# Reshaping a nanobody against an ArnR1-like winged helix protein

We start with a 120-residue nanobody, modelled against a largely helical patch of its target, an ArnR1-like winged helix-turn-helix domain-containing protein from a Candidatus Bathyarchaeota archaeon.

Here is the target: MRSLNERLRLARAVLRELNRQPLGRTNLEKKIVRRLDVHATHATFEGIFQYLVKSGYVQKSEPKHRAPYRITEKGKKLLEGLQS

And here is the starting binder: QVQLVESGGGVVQPGRSLRLSCAASGFTSGVYTLGWYRQAPGKQRELVASILNVFDDKNYADSVKGRFTISRDNSKNTMYLQMNSLKPEDTAVYYCAKIEIRRGRTYDYWGQGTQVTVSS

Structure prediction before any mutation:
Amino acid sequence: MRSLNERLRLARAVLRELNRQPLGRTNLEKKIVRRLDVHATHATFEGIFQYLVKSGYVQKSEPKHRAPYRITEKGKKLLEGLQS
Amino acid sequence: QVQLVESGGGVVQPGRSLRLSCAASGFTSGVYTLGWYRQAPGKQRELVASILNVFDDKNYADSVKGRFTISRDNSKNTMYLQMNSLKPEDTAVYYCAKIEIRRGRTYDYWGQGTQVTVSS
């Protein structure tokens, strides 16, 4: 089980990247692992990402199947809290 | 505006149960906890139980673990504290609180409190 701090760190990484630009899920995962040297399994990333979508922190940029995701206003406020 | 209204306090005998409710309005985004704190006469206010809004992670004071359960119903914007196996040392004013972090600063919002008295 991932610790709370590790889950928050991953959530922060996702929100930071989507605050810079919309990205598809696969490209987002690659960028986080490579750029930020964040060790996360695919399952852990998917869990955090789906939580962020379900909770309204991120959403598809348009209503199409493979559309890139973007950060929402709710997500920007969460990111502010996570960046202390 | 964030508003917190507690209910459910009362006088009960040891070993009995009570359920506290906290109706919360004026939700904001960000990182925050919703929680229950208590203060007995002559003592400092202490954390009883809390839920972090991210991942709904829960935390309990050691003195209440296994007896108290915090939960929330997001559809009703209501938080609950189920208090089982109550003891005289649980006697206190119980406060519902929301503690937010925004741009590196903390903001506390408190209810008015509800009295819980456990006596034989």

Numbering runs sequentially along each chain, without an antibody scheme. The binder's CDR2 supplies most of the contact. Its F55 lies against target L4, R7, L8, I48 and Y51, its L52 and V54 meet target leucines, and its D57 pairs with target R7. From CDR1, S29 and V31 reach target K77 and L82, while R103 in CDR3 forms a salt bridge with target E80.

All the structures and outcomes we discuss are predictions, untested by experiment.

## Step 1: T106S

The predicted effect of T106S is target engagement comparable to the running best, our starting design. The replacement removes a methyl group in CDR3, and neither side chain keeps up any contact with the target. We stay with threonine.

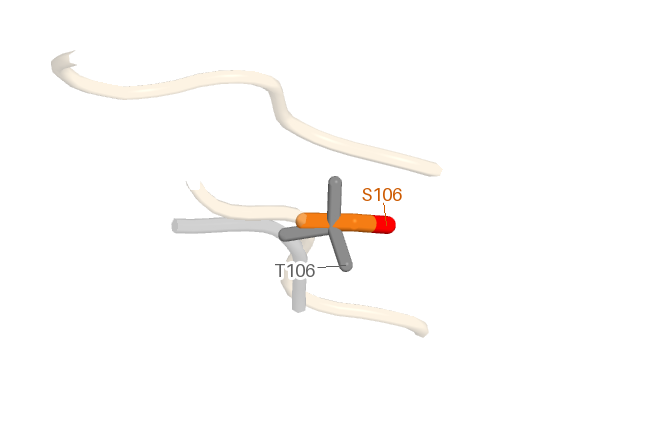
T106S with the old binder laid onto the new pose, old side chain gray and new orange; target residues, blue in close-ups, are too distant to appear here. The close-ups each come from a single predicted structure, whose polar contacts are dashed; a bond that most other predictions lack is treated as absent in the text.

## Step 2: G30Y + V54F

If we apply G30Y + V54F, predicted binding goes down. Binder G30 only grazes target K77 and L78, while binder V54 rests on target L8. The variant cannot be placed reliably. The new rings may crowd the interface, but we cannot tell which is responsible, and we keep neither.

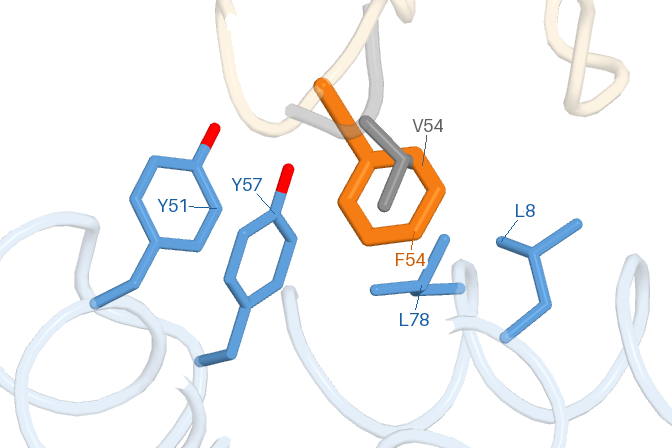
V54F among target L8, Y51, Y57 and L78.

## Step 3: N53F

Should the binder carry N53F, its affinity is expected to fall. N53, in CDR2, makes a backbone hydrogen bond to target Y51, and the variant's pose is uncertain. Phenylalanine has the same backbone, so perhaps the small polar side chain helps shape the loop. Asparagine stays.

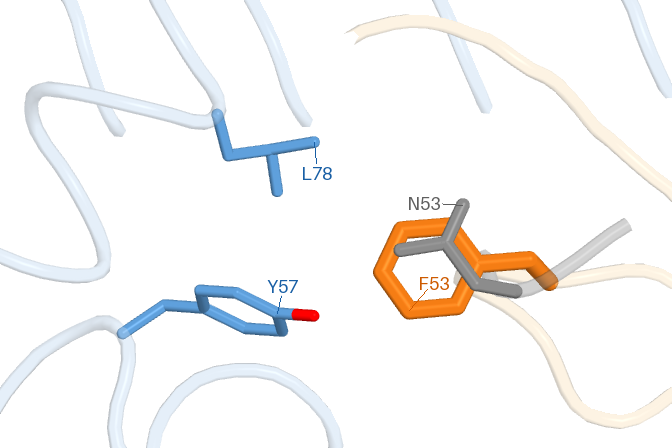
N53F with target Y57 and L78.

## Step 4: F55M + R103N

With F55M + R103N, modelled binding deteriorates versus the running best. The binder gives up both the ring that sits against target I48 and Y51 and the charge that pairs with target E80. No dependable pose emerges. Either loss could matter, and we drop the pair.

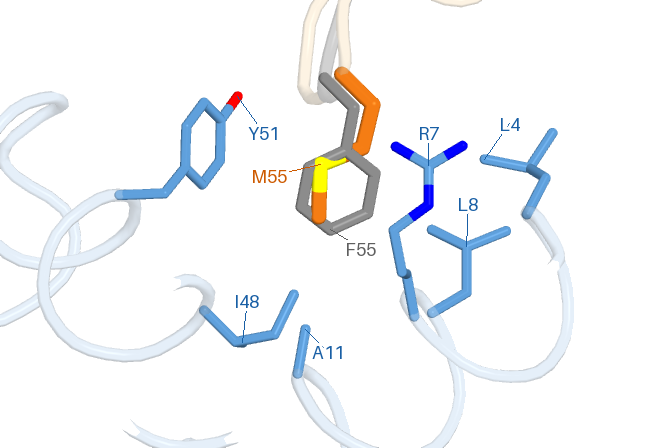
F55M, with the variant laid onto the earlier pose, beside target L4, R7, L8, I48 and Y51.

## Step 5: V31H

V31H is, by prediction, a probable impairment. This CDR1 valine leans on target L82, and we cannot say where histidine settles. A polar ring plausibly makes a poorer partner for leucine than a hydrocarbon side chain does. We keep valine.

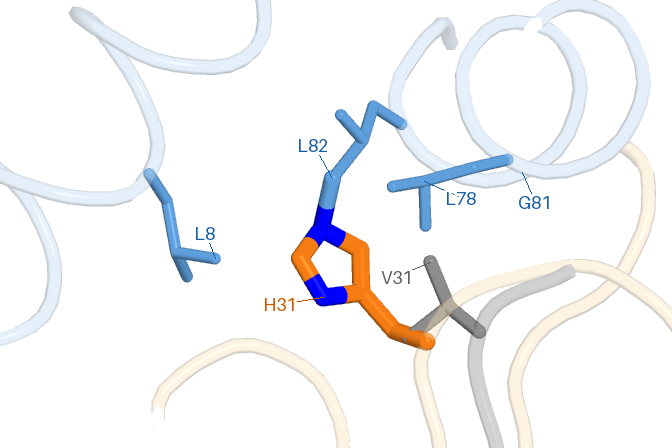
V31H near target L8, L78, G81 and L82.

## Step 6: F55I

The computed effect of F55I is reduced engagement relative to the running best. Isoleucine is hydrophobic, but it branches close to the backbone and may lack the reach that lets binder F55 span target L8, I48 and Y51. Its own placement is unresolved, and we set it aside.

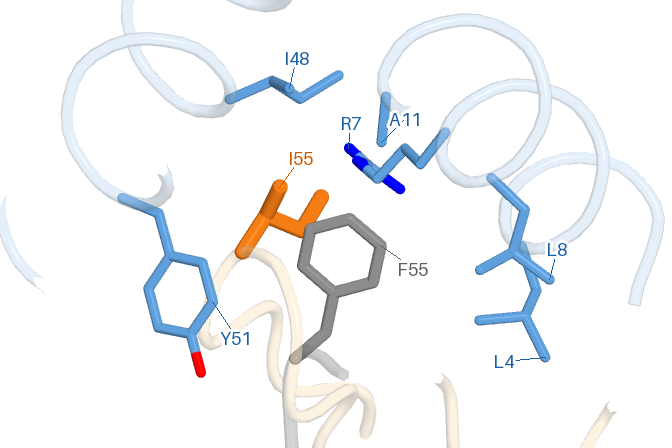
F55I amid target L4, R7, L8, I48 and Y51.

## Step 7: L34E + N53Q

If L34E + N53Q goes into the binder, binding is predicted to drop. L34, in CDR1, has no lasting target contact, whereas N53 has its backbone bond to target Y51. The variant finds no clear pose. A new charge might disturb the nanobody's own packing, or the longer amide might distort CDR2. Neither replacement goes forward.

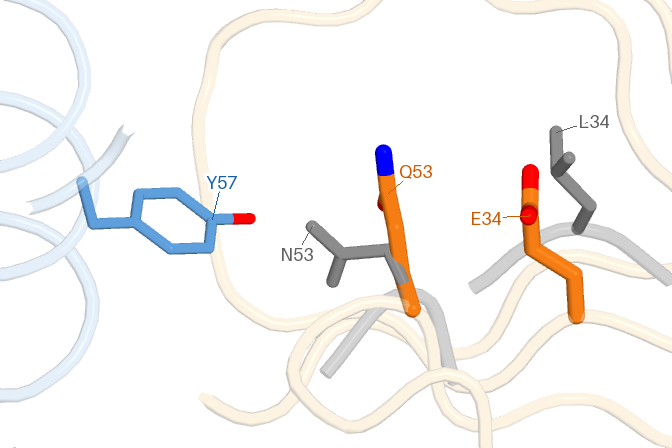
N53Q and L34E, shown with target Y57.

## Step 8: F55M

Should the binder carry F55M alone, its expected affinity falls, so this replacement is costly even with binder R103 intact. We have no trustworthy contacts for methionine, but a flexible chain probably substitutes poorly for a flat, rigid ring against target L8 and Y51. Phenylalanine stays.

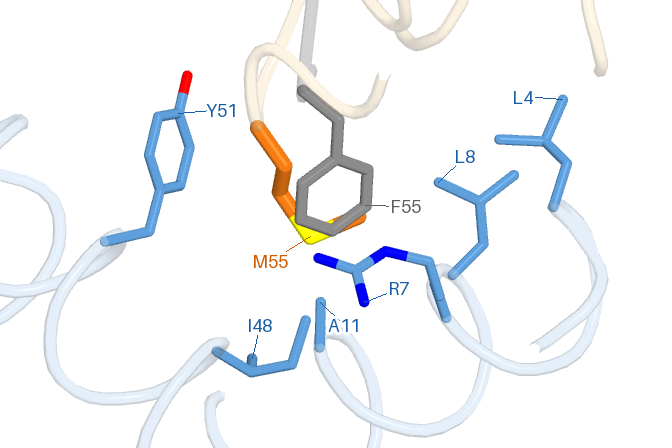
F55M with target L4, R7, L8, I48 and Y51.

## Step 9: G30I + D57Q

With G30I + D57Q, predicted binding holds steady versus the running best. Binder G30 lightly brushes the target, and binder D57 touches target L4 while forming a salt bridge with target R7. Neutral glutamine cannot preserve that charge pair. The new pose is uncertain, so the contacts do not explain the tie. The running best stands.

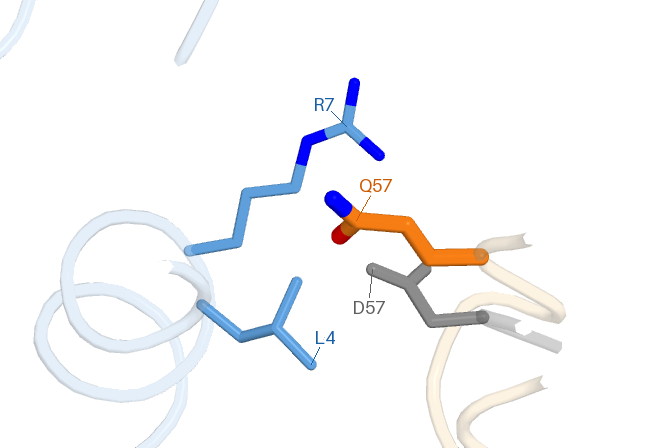
D57Q beside target L4 and R7.

## Step 10: F55L

F55L comes out as a probable impairment of modelled binding. Leucine keeps the greasy character of this CDR2 position, yet yields no convincing pose. We can infer that the patch around target I48 and Y51 wants the size or flatness of a ring as well. We discard it.

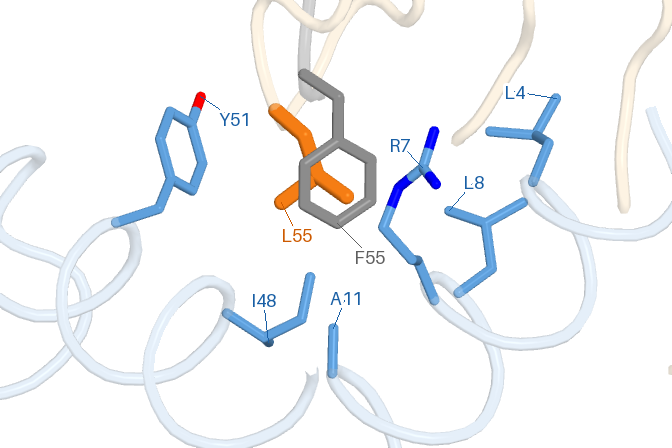
F55L among target L4, R7, L8, I48 and Y51.

## Step 11: S29F

The effect of S29F is lower predicted engagement than the running best. The small CDR1 serine sits against target K77, and the variant's contacts cannot be read reliably. A bulky nonpolar ring may fit badly at this charged edge, so serine remains.

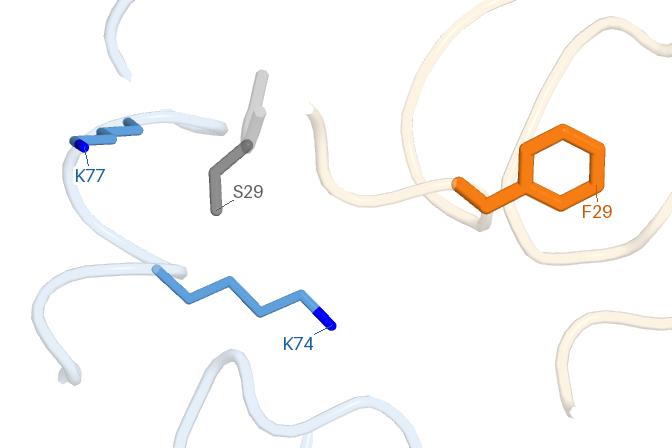
S29F, with the variant laid onto the earlier pose, near target K74 and K77.

## Step 12: F55G

If we apply F55G, computed binding goes down. Glycine removes the entire side chain that meets target L8, I48 and Y51, and it may also loosen CDR2. The resulting pose is doubtful, and we retain phenylalanine.

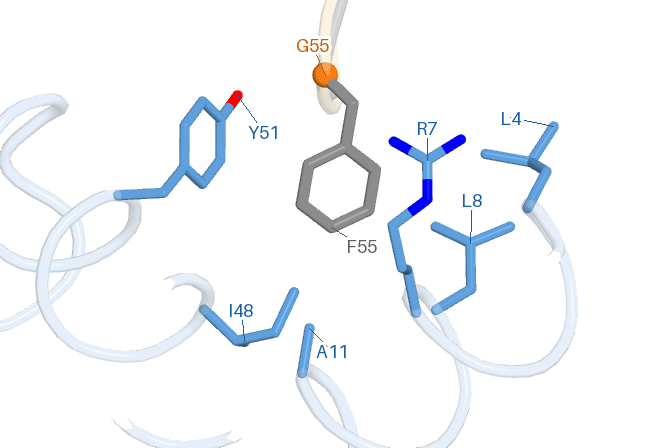
F55G, with the variant laid onto the earlier pose, beside target L4, R7, L8, I48 and Y51.

## Step 13: R102S

Should the binder carry R102S, its predicted affinity rises, giving us a new running best. Neither arginine nor serine at this CDR3 position holds a contact with the target, and binder S29 actually loses its packing on target K77. The contacts therefore leave the gain unexplained, though a smaller, neutral residue might let the loop settle differently.

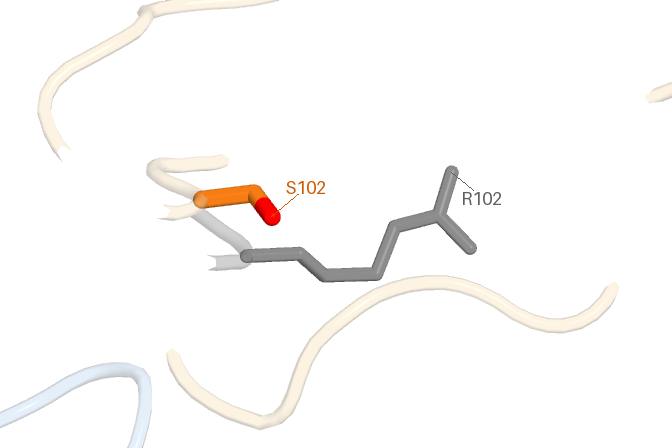
R102S, with no target residue near enough to draw.

## Step 14: F55L + R103G

With F55L + R103G, modelled binding deteriorates sharply versus the running best, which now includes R102S. The binder loses its ring against target R7, L8, I48 and Y51, along with the charge facing target E80, and has no reliable pose. We cannot apportion the damage, and both replacements are dropped.

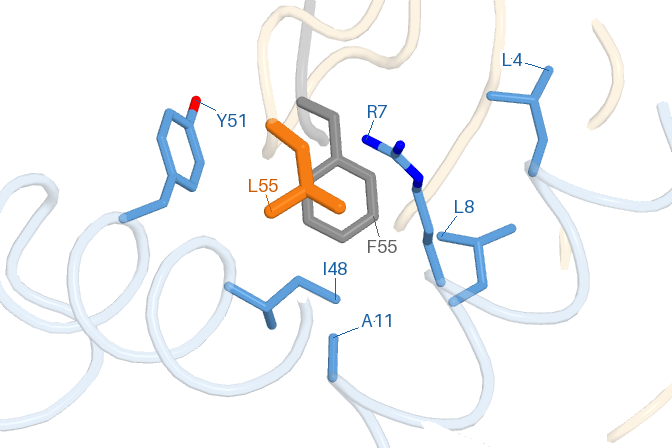
F55L alongside target L4, R7, L8, I48 and Y51.

## Step 15: G30A

G30A is a probable impairment, and the predicted loss is large. Binder G30 merely skims target K77 and L78, and the alanine variant cannot be positioned with confidence. Backbone geometry might matter, but G30I + D57Q held level on the earlier design, so we cannot call glycine indispensable. The cause remains open, and we keep glycine.

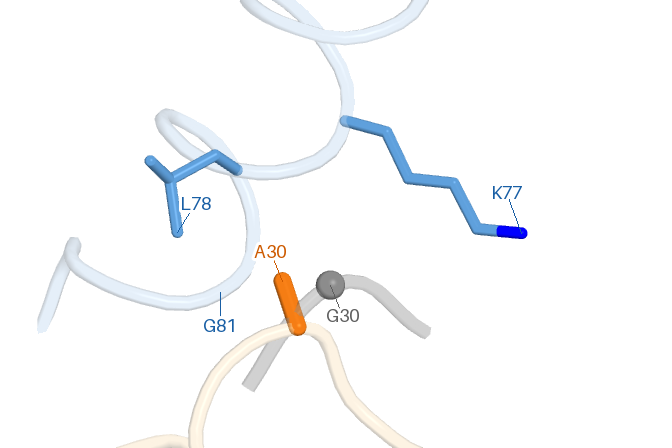
G30A near target K77, L78 and G81.

## Step 16: D57E

The computed effect of D57E is improved engagement relative to the running best. Before and after, this CDR2 residue lies against target L4 and forms a salt bridge with target R7. Glutamate's extra methylene may let the same charges meet with less strain. We carry D57E forward with R102S.

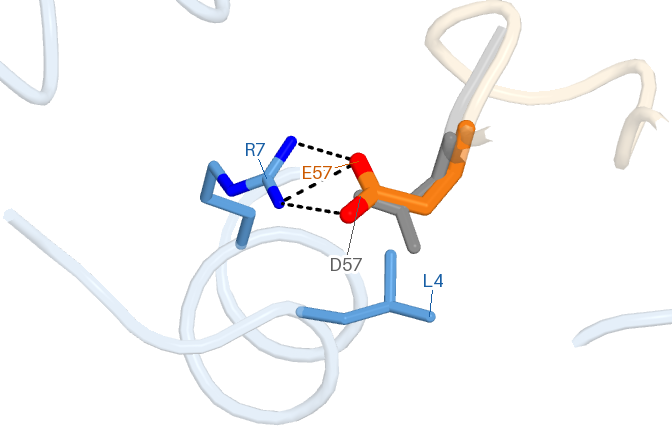
D57E with target L4 and R7.

## Step 17: V31L + E100I

If we add V31L + E100I, predicted binding goes up a great deal, and we keep both. Binder V31 by now touches target G81 and L82, and the longer leucine also reaches target L78. Elsewhere, binder L52 gains target L8, and binder V54 gains target Y51 and L78, suggesting a snugger hydrophobic fit. Position 100 in CDR3 makes no persistent contact either way, but removing its charge could act indirectly, so neither replacement gets sole credit.

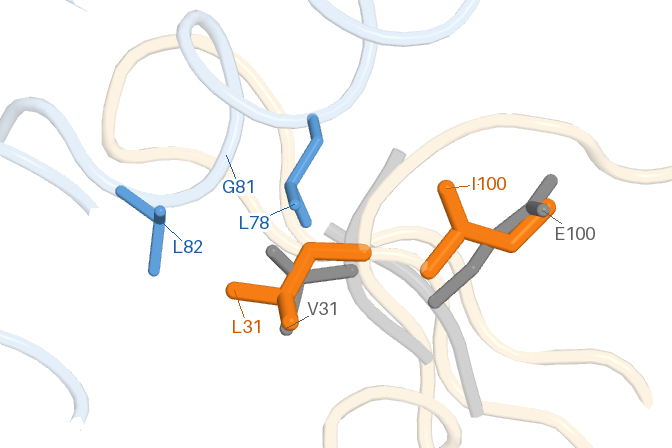
V31L and E100I, shown with target L78, G81 and L82.

## V31L + D57E + E100I + R102S: what the target wants

Our overall best design is this: QVQLVESGGGVVQPGRSLRLSCAASGFTSGLYTLGWYRQAPGKQRELVASILNVFDEKNYADSVKGRFTISRDNSKNTMYLQMNSLKPEDTAVYYCAKIIISRGRTYDYWGQGTQVTVSS

It is predicted to bind far better than the start, with moderate confidence in the modelled interface.

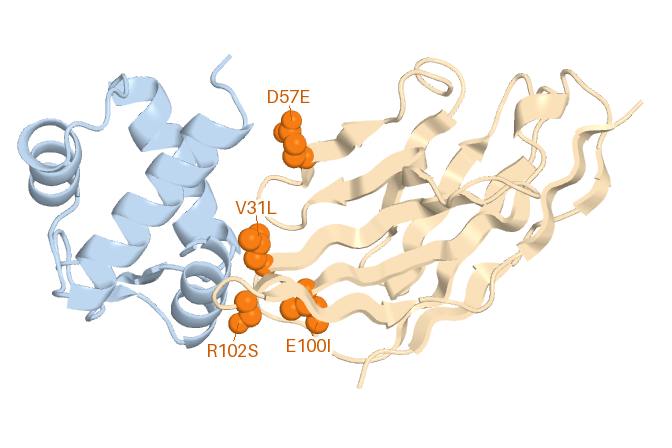
The whole final complex, target pale blue and binder pale orange, with side chains that differ from the start as orange spheres.

The predictions favor a hydrophobic centre built on CDR2. Binder F55 covers target R7, L8, I48 and Y51, with a backbone hydrogen bond to that tyrosine. Aliphatic side chains extend the patch: binder L52 on target L4 and L8, binder V54 on target Y51 and L78, and binder L31 on target L78, G81 and L82.

Around that centre, they favor complementary charges, with binder E57 facing target R7, and binder R103 holding target E80 through a salt bridge and a hydrogen bond between backbones. Position 103 was never changed alone, so its separate worth is unknown. The favored design also has neutral residues at binder positions 100 and 102.

For the binder, the predictions advise against trading the ring at 55 for an aliphatic chain or glycine, putting histidine at 31, placing phenylalanine at 29 or 53, and replacing G30 with alanine.